The target is small ribosomal subunit protein uS4 from Lacticaseibacillus casei.

Target sequence: MSRYTGPRWKQSRRLGLSLSGTGKELARRPYAPGDHGANNRRKISEYGQQLREKQKLRWMYGLNERQFQNLFLRAGKIKEGTHGDNFMILLETRLDNLVFRLGLASSRPQARQLVNHGHITVDGKRVDIPSYEVEPGQVIALRERSQNLAIVNEAIENTVSRPAYVTFDDTKKTGSLVRLPERGELEPEVDESLVVEYYNQKL

Starting minibinder sequence: DEEIEKEKEKMKAVYEQYLKNYKEFQKEFFKENGEEENEEIEEMMEEYYEEFKEEFREHLEKEIEKLEEQ

Co-folded model of the target and the binder:
């Protein structure tokens, strides 16, 4: 499995949010009254919507299909909340993603590298697993030997804002997940129900 | 037979519109984030596009087979 080595997506804009939900619009337009083939085209359009939304979300978080599917299945085991809401929350609370959200890295790939190379601690213990799910109250920091990494300091300096569900101490370079995010705070242009539908027919 | 072939063409047109939409999404996202073009970005974008295209093509082919069996 290759490491995500693609472009560094900056925090300044939402990923893919400038694109409209054109998939639903496309699905509505192929049909004419009395067209006996309309169901066939609708099935194609509905599948296209589901697959595109799944790929779009996966692209935003920079995961391969196996990682993405495994996290989706894990979200399905959570009793409270909808499968889709829980999936969006689990995506957001990955250690590598929170390192990015805290401003310790300028991109998710850089955040993943920081974690993989053992620069990140959770509650004082080194965690080098990017997929580690951070729980509310846990403290994310740099290990002592990594406090002065230039790339981290540059990322911190360039950080304009941080999500409401985290806190960050610029002096100590430590952050915390203070609560789970609400779905409304996460990627508002993503229709996670389409992703759930995609996997319901695949799995 | 003529009706079936016309319906196949319409189904393929929907598929092709989604391929174009996905390519446009990738290009717009790249422009919006101000990233410089490089081989790593282009390779990653092509891998994602080929995954989308191949999986969607498999679905299209299954639906066409169902149409032909009617």

All structures and effects on binding described here came from a prediction model, and none was measured in a laboratory.

The first variant was F25M+H59L. In the starting binder, Phe25 rested against target Lys56 and Trp59, and His59 against target Tyr47. The variant ranked lower than the start and was dropped. Both new side chains kept those partners, and Met25 also reached target Arg52, but the binder shifted and its Met44 and Met45 left target Trp59. Flat rings may suit these surfaces better than aliphatic chains, though neither mutation was tested alone.

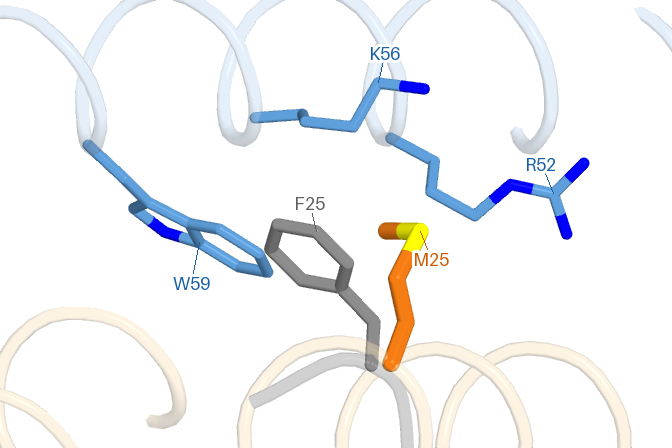
F25M beside target Arg52, Lys56 and Trp59, with the old side chain in gray, the new one in orange and target residues in blue. Only one of the repeated predictions is pictured each time, with dashes for its possible hydrogen bonds; the description keeps to bonds found in a majority of the models.

N21E+E63Q replaced binder Asn21, which hydrogen-bonded to target Thr22 and Arg52, and Glu63, which lay against target Ile44. It scored above the start and became the best design so far. The new residues only grazed the target, but in a shifted pose binder Tyr22 and Phe25 met target Arg52, and Phe29 met target Lys56. The benefit may have come from this repacking of aromatic rings along the first helix.

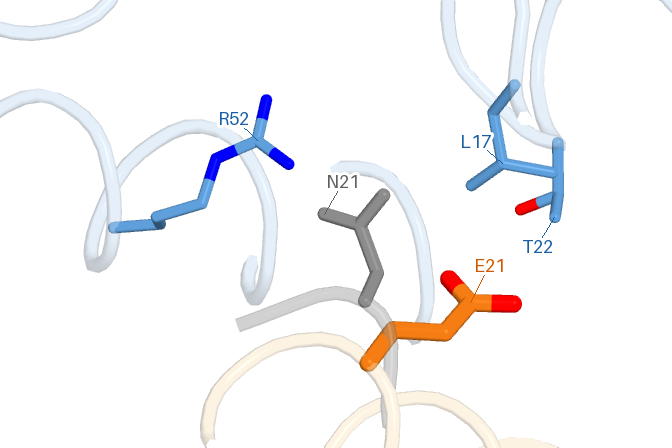
N21E with target Leu17, Thr22 and Arg52.

Next came Y48K+E55K, on the second helix. Binder Tyr48 leaned on target Trp59, while Glu55 touched target Leu51, hydrogen-bonded to Tyr198 and formed a salt bridge with Lys202. Predicted binding was far weaker, and the pair was discarded. The binder could no longer be placed reliably. A positive charge facing target Lys202 is a plausible cause, as is the loss of aromatic packing.

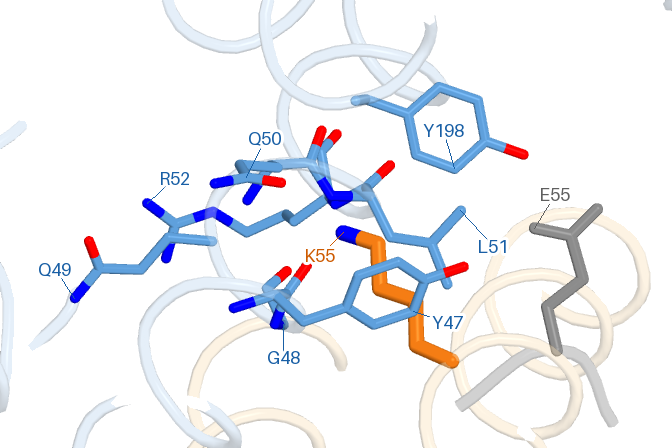
E55K laid onto the earlier pose, near target Tyr47, Leu51, Arg52 and Tyr198.

E55V+F56Q changed the same glutamate and its neighbor Phe56, which covered target Ile44, Tyr47 and Gly48. This variant ranked far lower than the best design so far, again without a dependable pose. Valine cannot form a salt bridge, and glutamine is a polar substitute on a largely nonpolar patch, so either could have contributed.

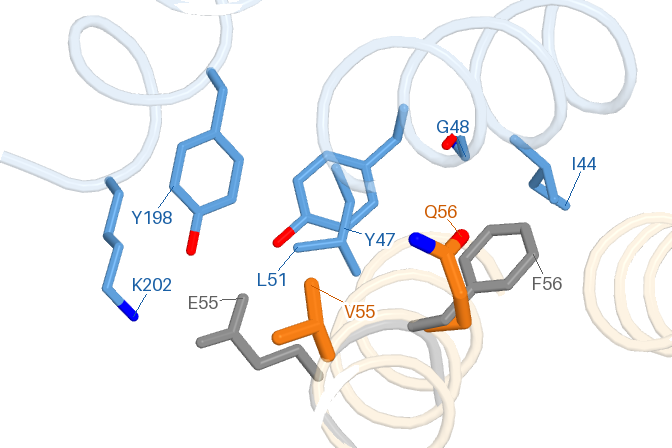
E55V+F56Q laid onto the earlier pose, with target Ile44, Tyr47, Gly48, Leu51, Tyr198 and Lys202.

In K10R+E28L, the mutations fell on binder Lys10, which lay against the similarly charged target Arg41, and Glu28, which brushed target Leu15. The pair was predicted to destabilize the complex and was not kept. Arg10 sat much as the lysine had, Leu28 found no consistent partner, and binder Glu35 lost touch with target Trp59. These small changes do not clearly explain the result.

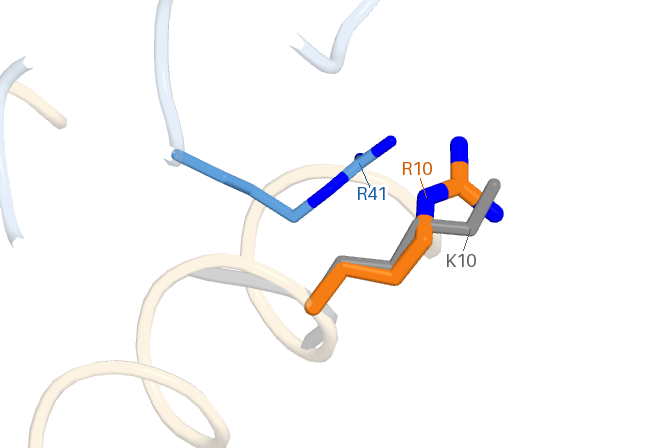
K10R next to target Arg41.

E55Y changed only the binder glutamate that bonded to target Tyr198 and Lys202. It scored far below the best design so far, and no reliable pose emerged. Here the loss belongs to position 55 alone. Tyrosine can hydrogen-bond, but it is bulky and uncharged, which suggests that this site prefers a carboxylate able to engage both partners.

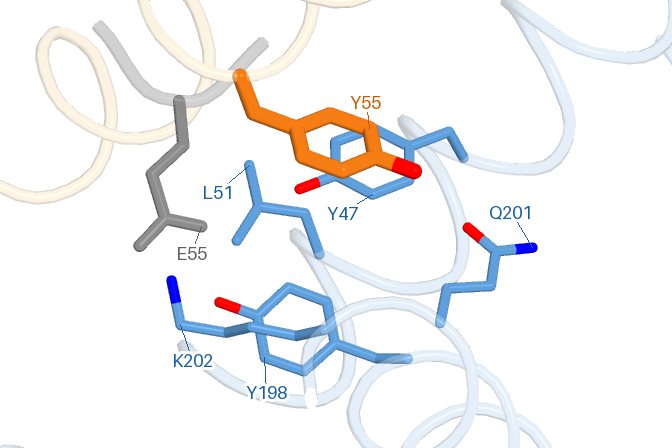
E55Y laid onto the earlier pose, among target Tyr47, Leu51, Tyr198, Gln201 and Lys202.

Y15G+F56Y altered two binder rings near target Ile44: Tyr15, which just reached it, and Phe56, which lay on it. The variant ranked lower. Tyr56 kept its packing and added a hydrogen bond to the Ile44 backbone, but the binder moved and its Val14 lost target Ile44 and Ser45. Glycine may have loosened the first helix, or the added hydroxyl may have disturbed the fit.

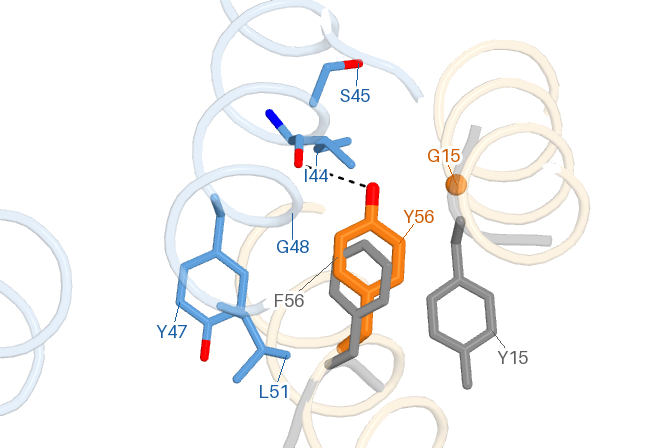
Y15G+F56Y with target Ile44, Ser45, Tyr47, Gly48 and Leu51.

K10Y put a neutral ring in place of the binder lysine beside target Arg41. Predicted binding was much weaker. Tyr10 still touched Arg41, but the pose changed, separating binder Phe29 from target Lys56 and binder Glu35 from target Trp59. Removing an apparent charge repulsion did not help, and the local contacts do not reveal why.

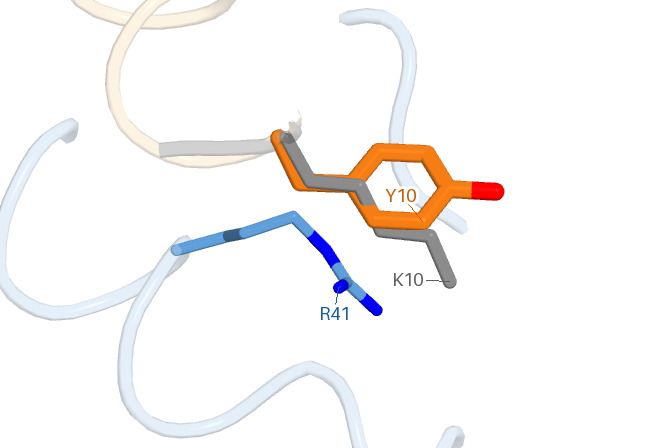
K10Y against target Arg41.

K10R+Q26M revisited arginine beside target Arg41 and also replaced binder Gln26, which had no lasting target contact. This combination ranked higher and was carried forward. Arg10 stayed against Arg41, and Met26 had no regular partner. Elsewhere, binder Tyr18 gained packing with target Ser45 and a hydrogen bond to Gln49, while binder Glu21 bonded to target Thr22. Since K10R had also appeared in a lower-ranked variant, methionine seemed the likelier contributor, perhaps acting indirectly.

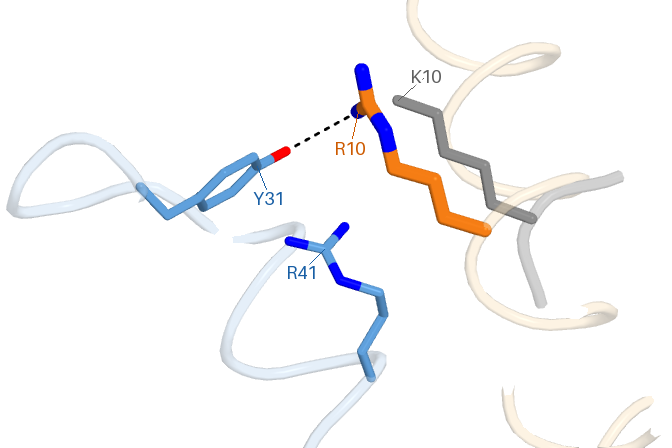
K10R with target Tyr31 and Arg41.

K12W replaced a first-helix lysine that made no persistent contact with the target. The mutation was predicted to stabilize the complex, giving a new best design so far. Trp12 had no stable partner either, but the binder settled differently. Its Tyr18 traded the hydrogen bond with target Gln49 for one with Ser45 and reached Arg52, its Leu60 met target Ile44, and its Glu21 let go of target Thr22. The effect was apparently indirect.

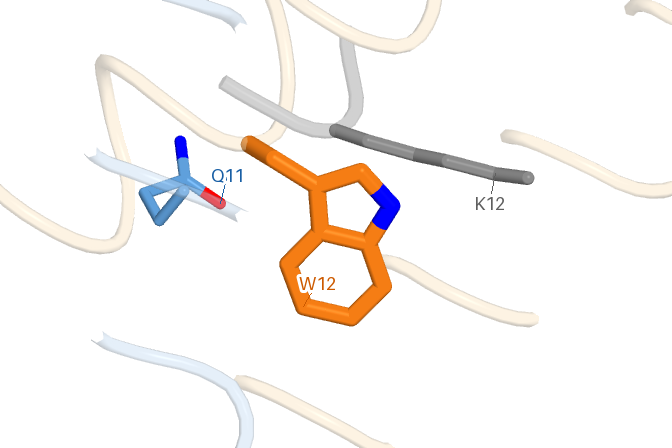
K12W with target Gln11.

A13Q lengthened a binder alanine that only skimmed target Gln11 and Leu15. The ranking was essentially unchanged, so alanine stayed. Although the pose moved, Gln13 formed no lasting contact, suggesting that this position adds little to the interface.

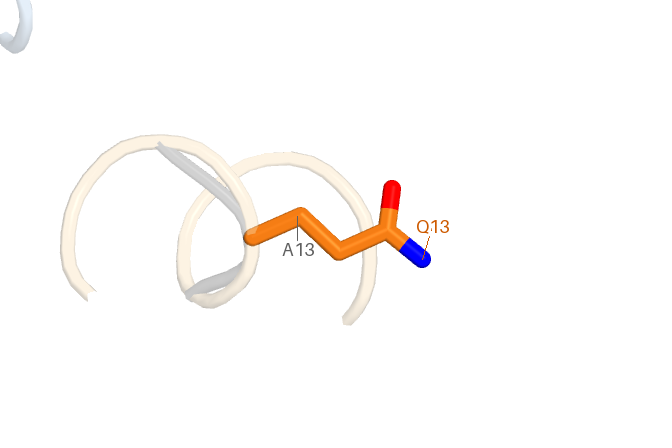
A13Q, with no target residue close enough to be drawn.

N33Y+F52E changed binder Asn33, at the fringe of target Glu187 and Glu189, and Phe52, which sat against target Leu51, Arg52 and Gln55. The variant scored far below the best design so far. Tyr33 merely grazed target Met60. Glu52 hydrogen-bonded to Gln55 but lost Arg52, and binder Tyr18 came away from target Ser45. Putting a charge where a hydrophobic ring had packed probably cost more than the new bond returned, though N33Y may share responsibility.

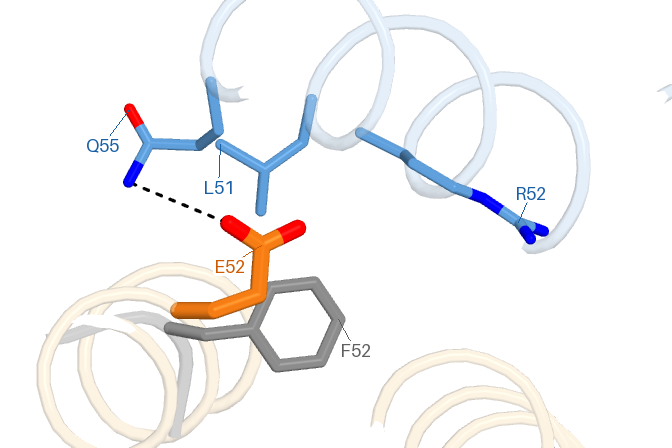
F52E beside target Leu51, Arg52 and Gln55.

F29Y+F30Y added a hydroxyl to each of two binder rings: Phe29, on target Lys56 and Met60, and Phe30, on target Trp59. Predicted binding was weaker. Tyr30 held on to Trp59, but Tyr29 kept only Met60, and binder Tyr22 and Phe25 slid off target Arg52. This greasy patch may accommodate plain rings more easily than ones with polar tips.

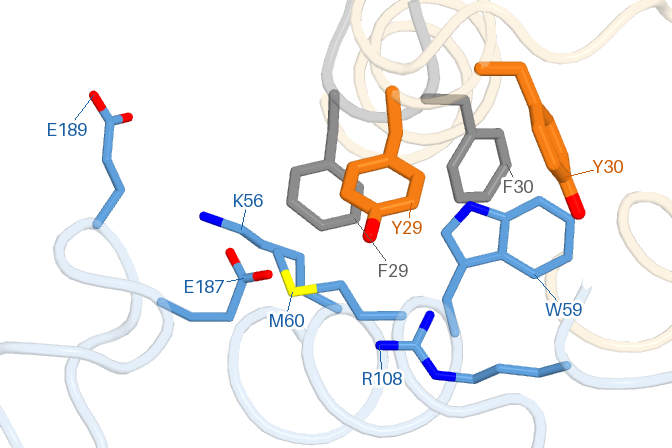
F29Y+F30Y with target Lys56, Trp59, Met60, Arg108, Glu187 and Glu189.

Y22D+E55D placed an aspartate on each helix. Binder Tyr22 had lain along target Arg52 and hydrogen-bonded to Gln55, while binder Glu55 still engaged target Leu51, Tyr198 and Lys202. The pair ranked far lower. Asp55 preserved those partners and Asp22 even made a salt bridge with Arg52, yet binder Val14 and Tyr18 lost interactions with target Ser45. The missing ring or the shorter reach at position 55 may have drawn the binder out of place.

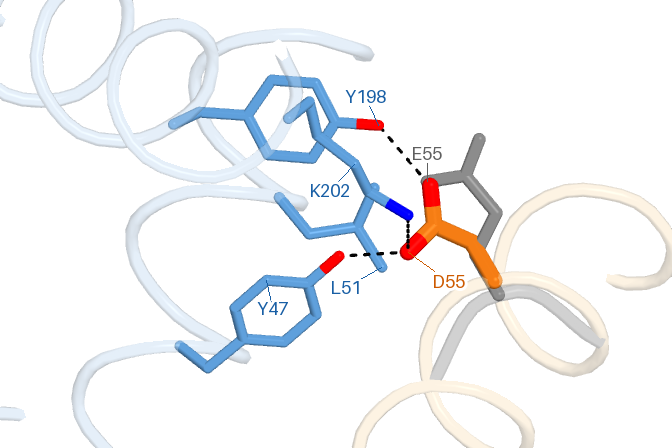
E55D among target Tyr47, Leu51, Tyr198 and Lys202.

E16T+L67E involved binder Glu16, which had no regular target partner, and Leu67, which lightly touched target Asn40. It was predicted to destabilize the complex greatly. Thr16 remained unengaged and Glu67 hydrogen-bonded to target His36 and Asn40, but binder Tyr18, Tyr22 and Met26 lost their respective contacts with target Arg52, Gln55 and Lys56. The new bonds may have tugged the binder away, or threonine, a poorer helix former, may have unsettled the first helix.

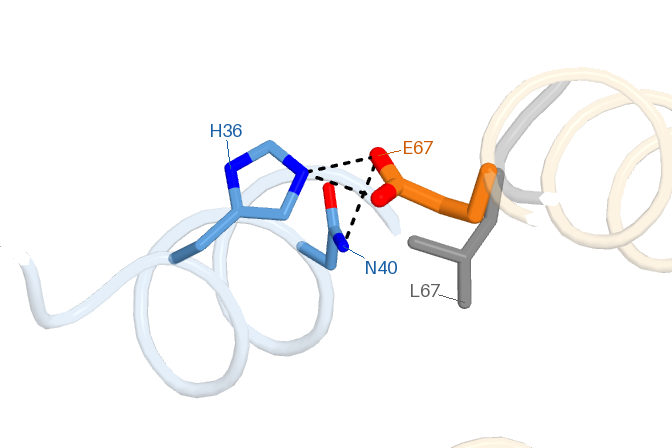
L67E beside target His36 and Asn40.

R10K+Y22W restored lysine next to target Arg41 and enlarged the binder ring that met target Arg52 and Gln55. It scored about level with the best design so far and was not adopted. Both residues reproduced their predecessors' contacts. Like tyrosine, tryptophan offers a flat face and a hydrogen-bond donor, which probably let it fill the same role.

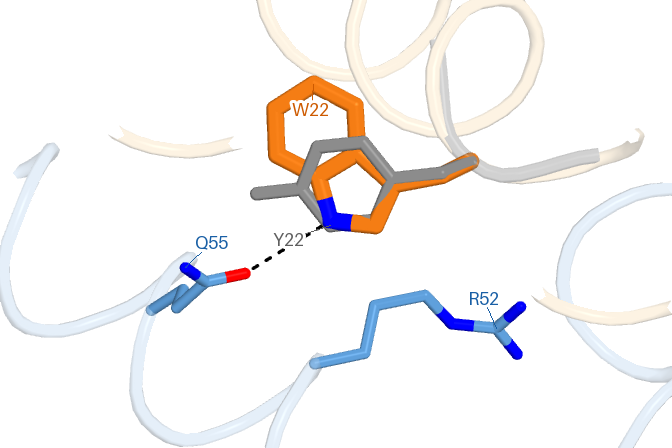
Y22W with target Arg52 and Gln55.

M26Q returned binder Met26, by now resting on target Lys56, to the original glutamine. Predicted binding was far weaker, so methionine stayed. Gln26 lay against target Trp59 instead, and binder Phe29 also lost Lys56. This single reversal showed that Met26 mattered in this design, plausibly because its flexible, nonpolar chain fits along the hydrocarbon stem of the lysine.

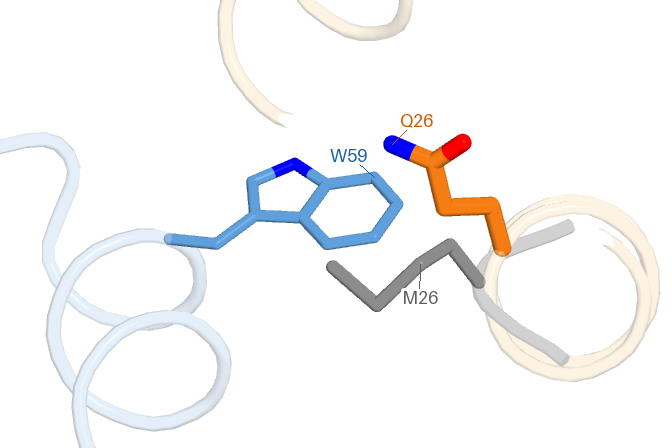
M26Q beside target Trp59.

The best design overall carried K10R+K12W+N21E+Q26M+E63Q. It ranked far higher than the start, and its interface was predicted with confidence.

Final sequence: DEEIEKEKERMWAVYEQYLKEYKEFMKEFFKENGEEENEEIEEMMEEYYEEFKEEFREHLEKQIEKLEEQ

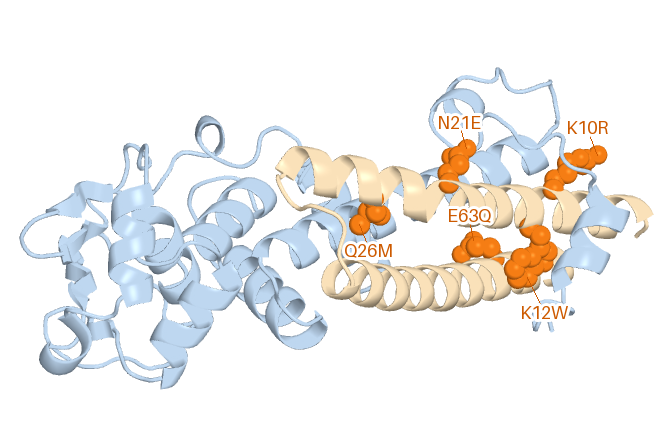
The final complex, with the target in pale blue, the binder in pale orange and side chains that differ from the start as orange spheres.

For this target, the predictions favor a broad aromatic and nonpolar face spread over both binder helices. On the first, that means Tyr18 at target Ser45, a hydrogen-bonding ring such as tyrosine or tryptophan at position 22 by target Arg52 and Gln55, and Phe25, Met26, Phe29 and Phe30 across target Arg52, Lys56, Trp59 and Met60. On the second, Tyr48, Phe52 and Phe56 follow the target helix from Trp59 back to Ile44, and Glu55 reaches target Tyr198 and Lys202. Single mutations support binder Met26 and Glu55, whereas the case for these rings rests on contacts and paired mutations.

The predictions also favor lysine or arginine over tyrosine at binder position 10, and tryptophan at position 12 despite its lack of a steady contact. They disfavored variants that replaced Glu55, swapped interface rings for charged or polar side chains, or added hydroxyls to the packed phenylalanines. A new hydrogen bond or salt bridge was a poor trade in the variants where it came at the expense of the first helix's packing against the target helix.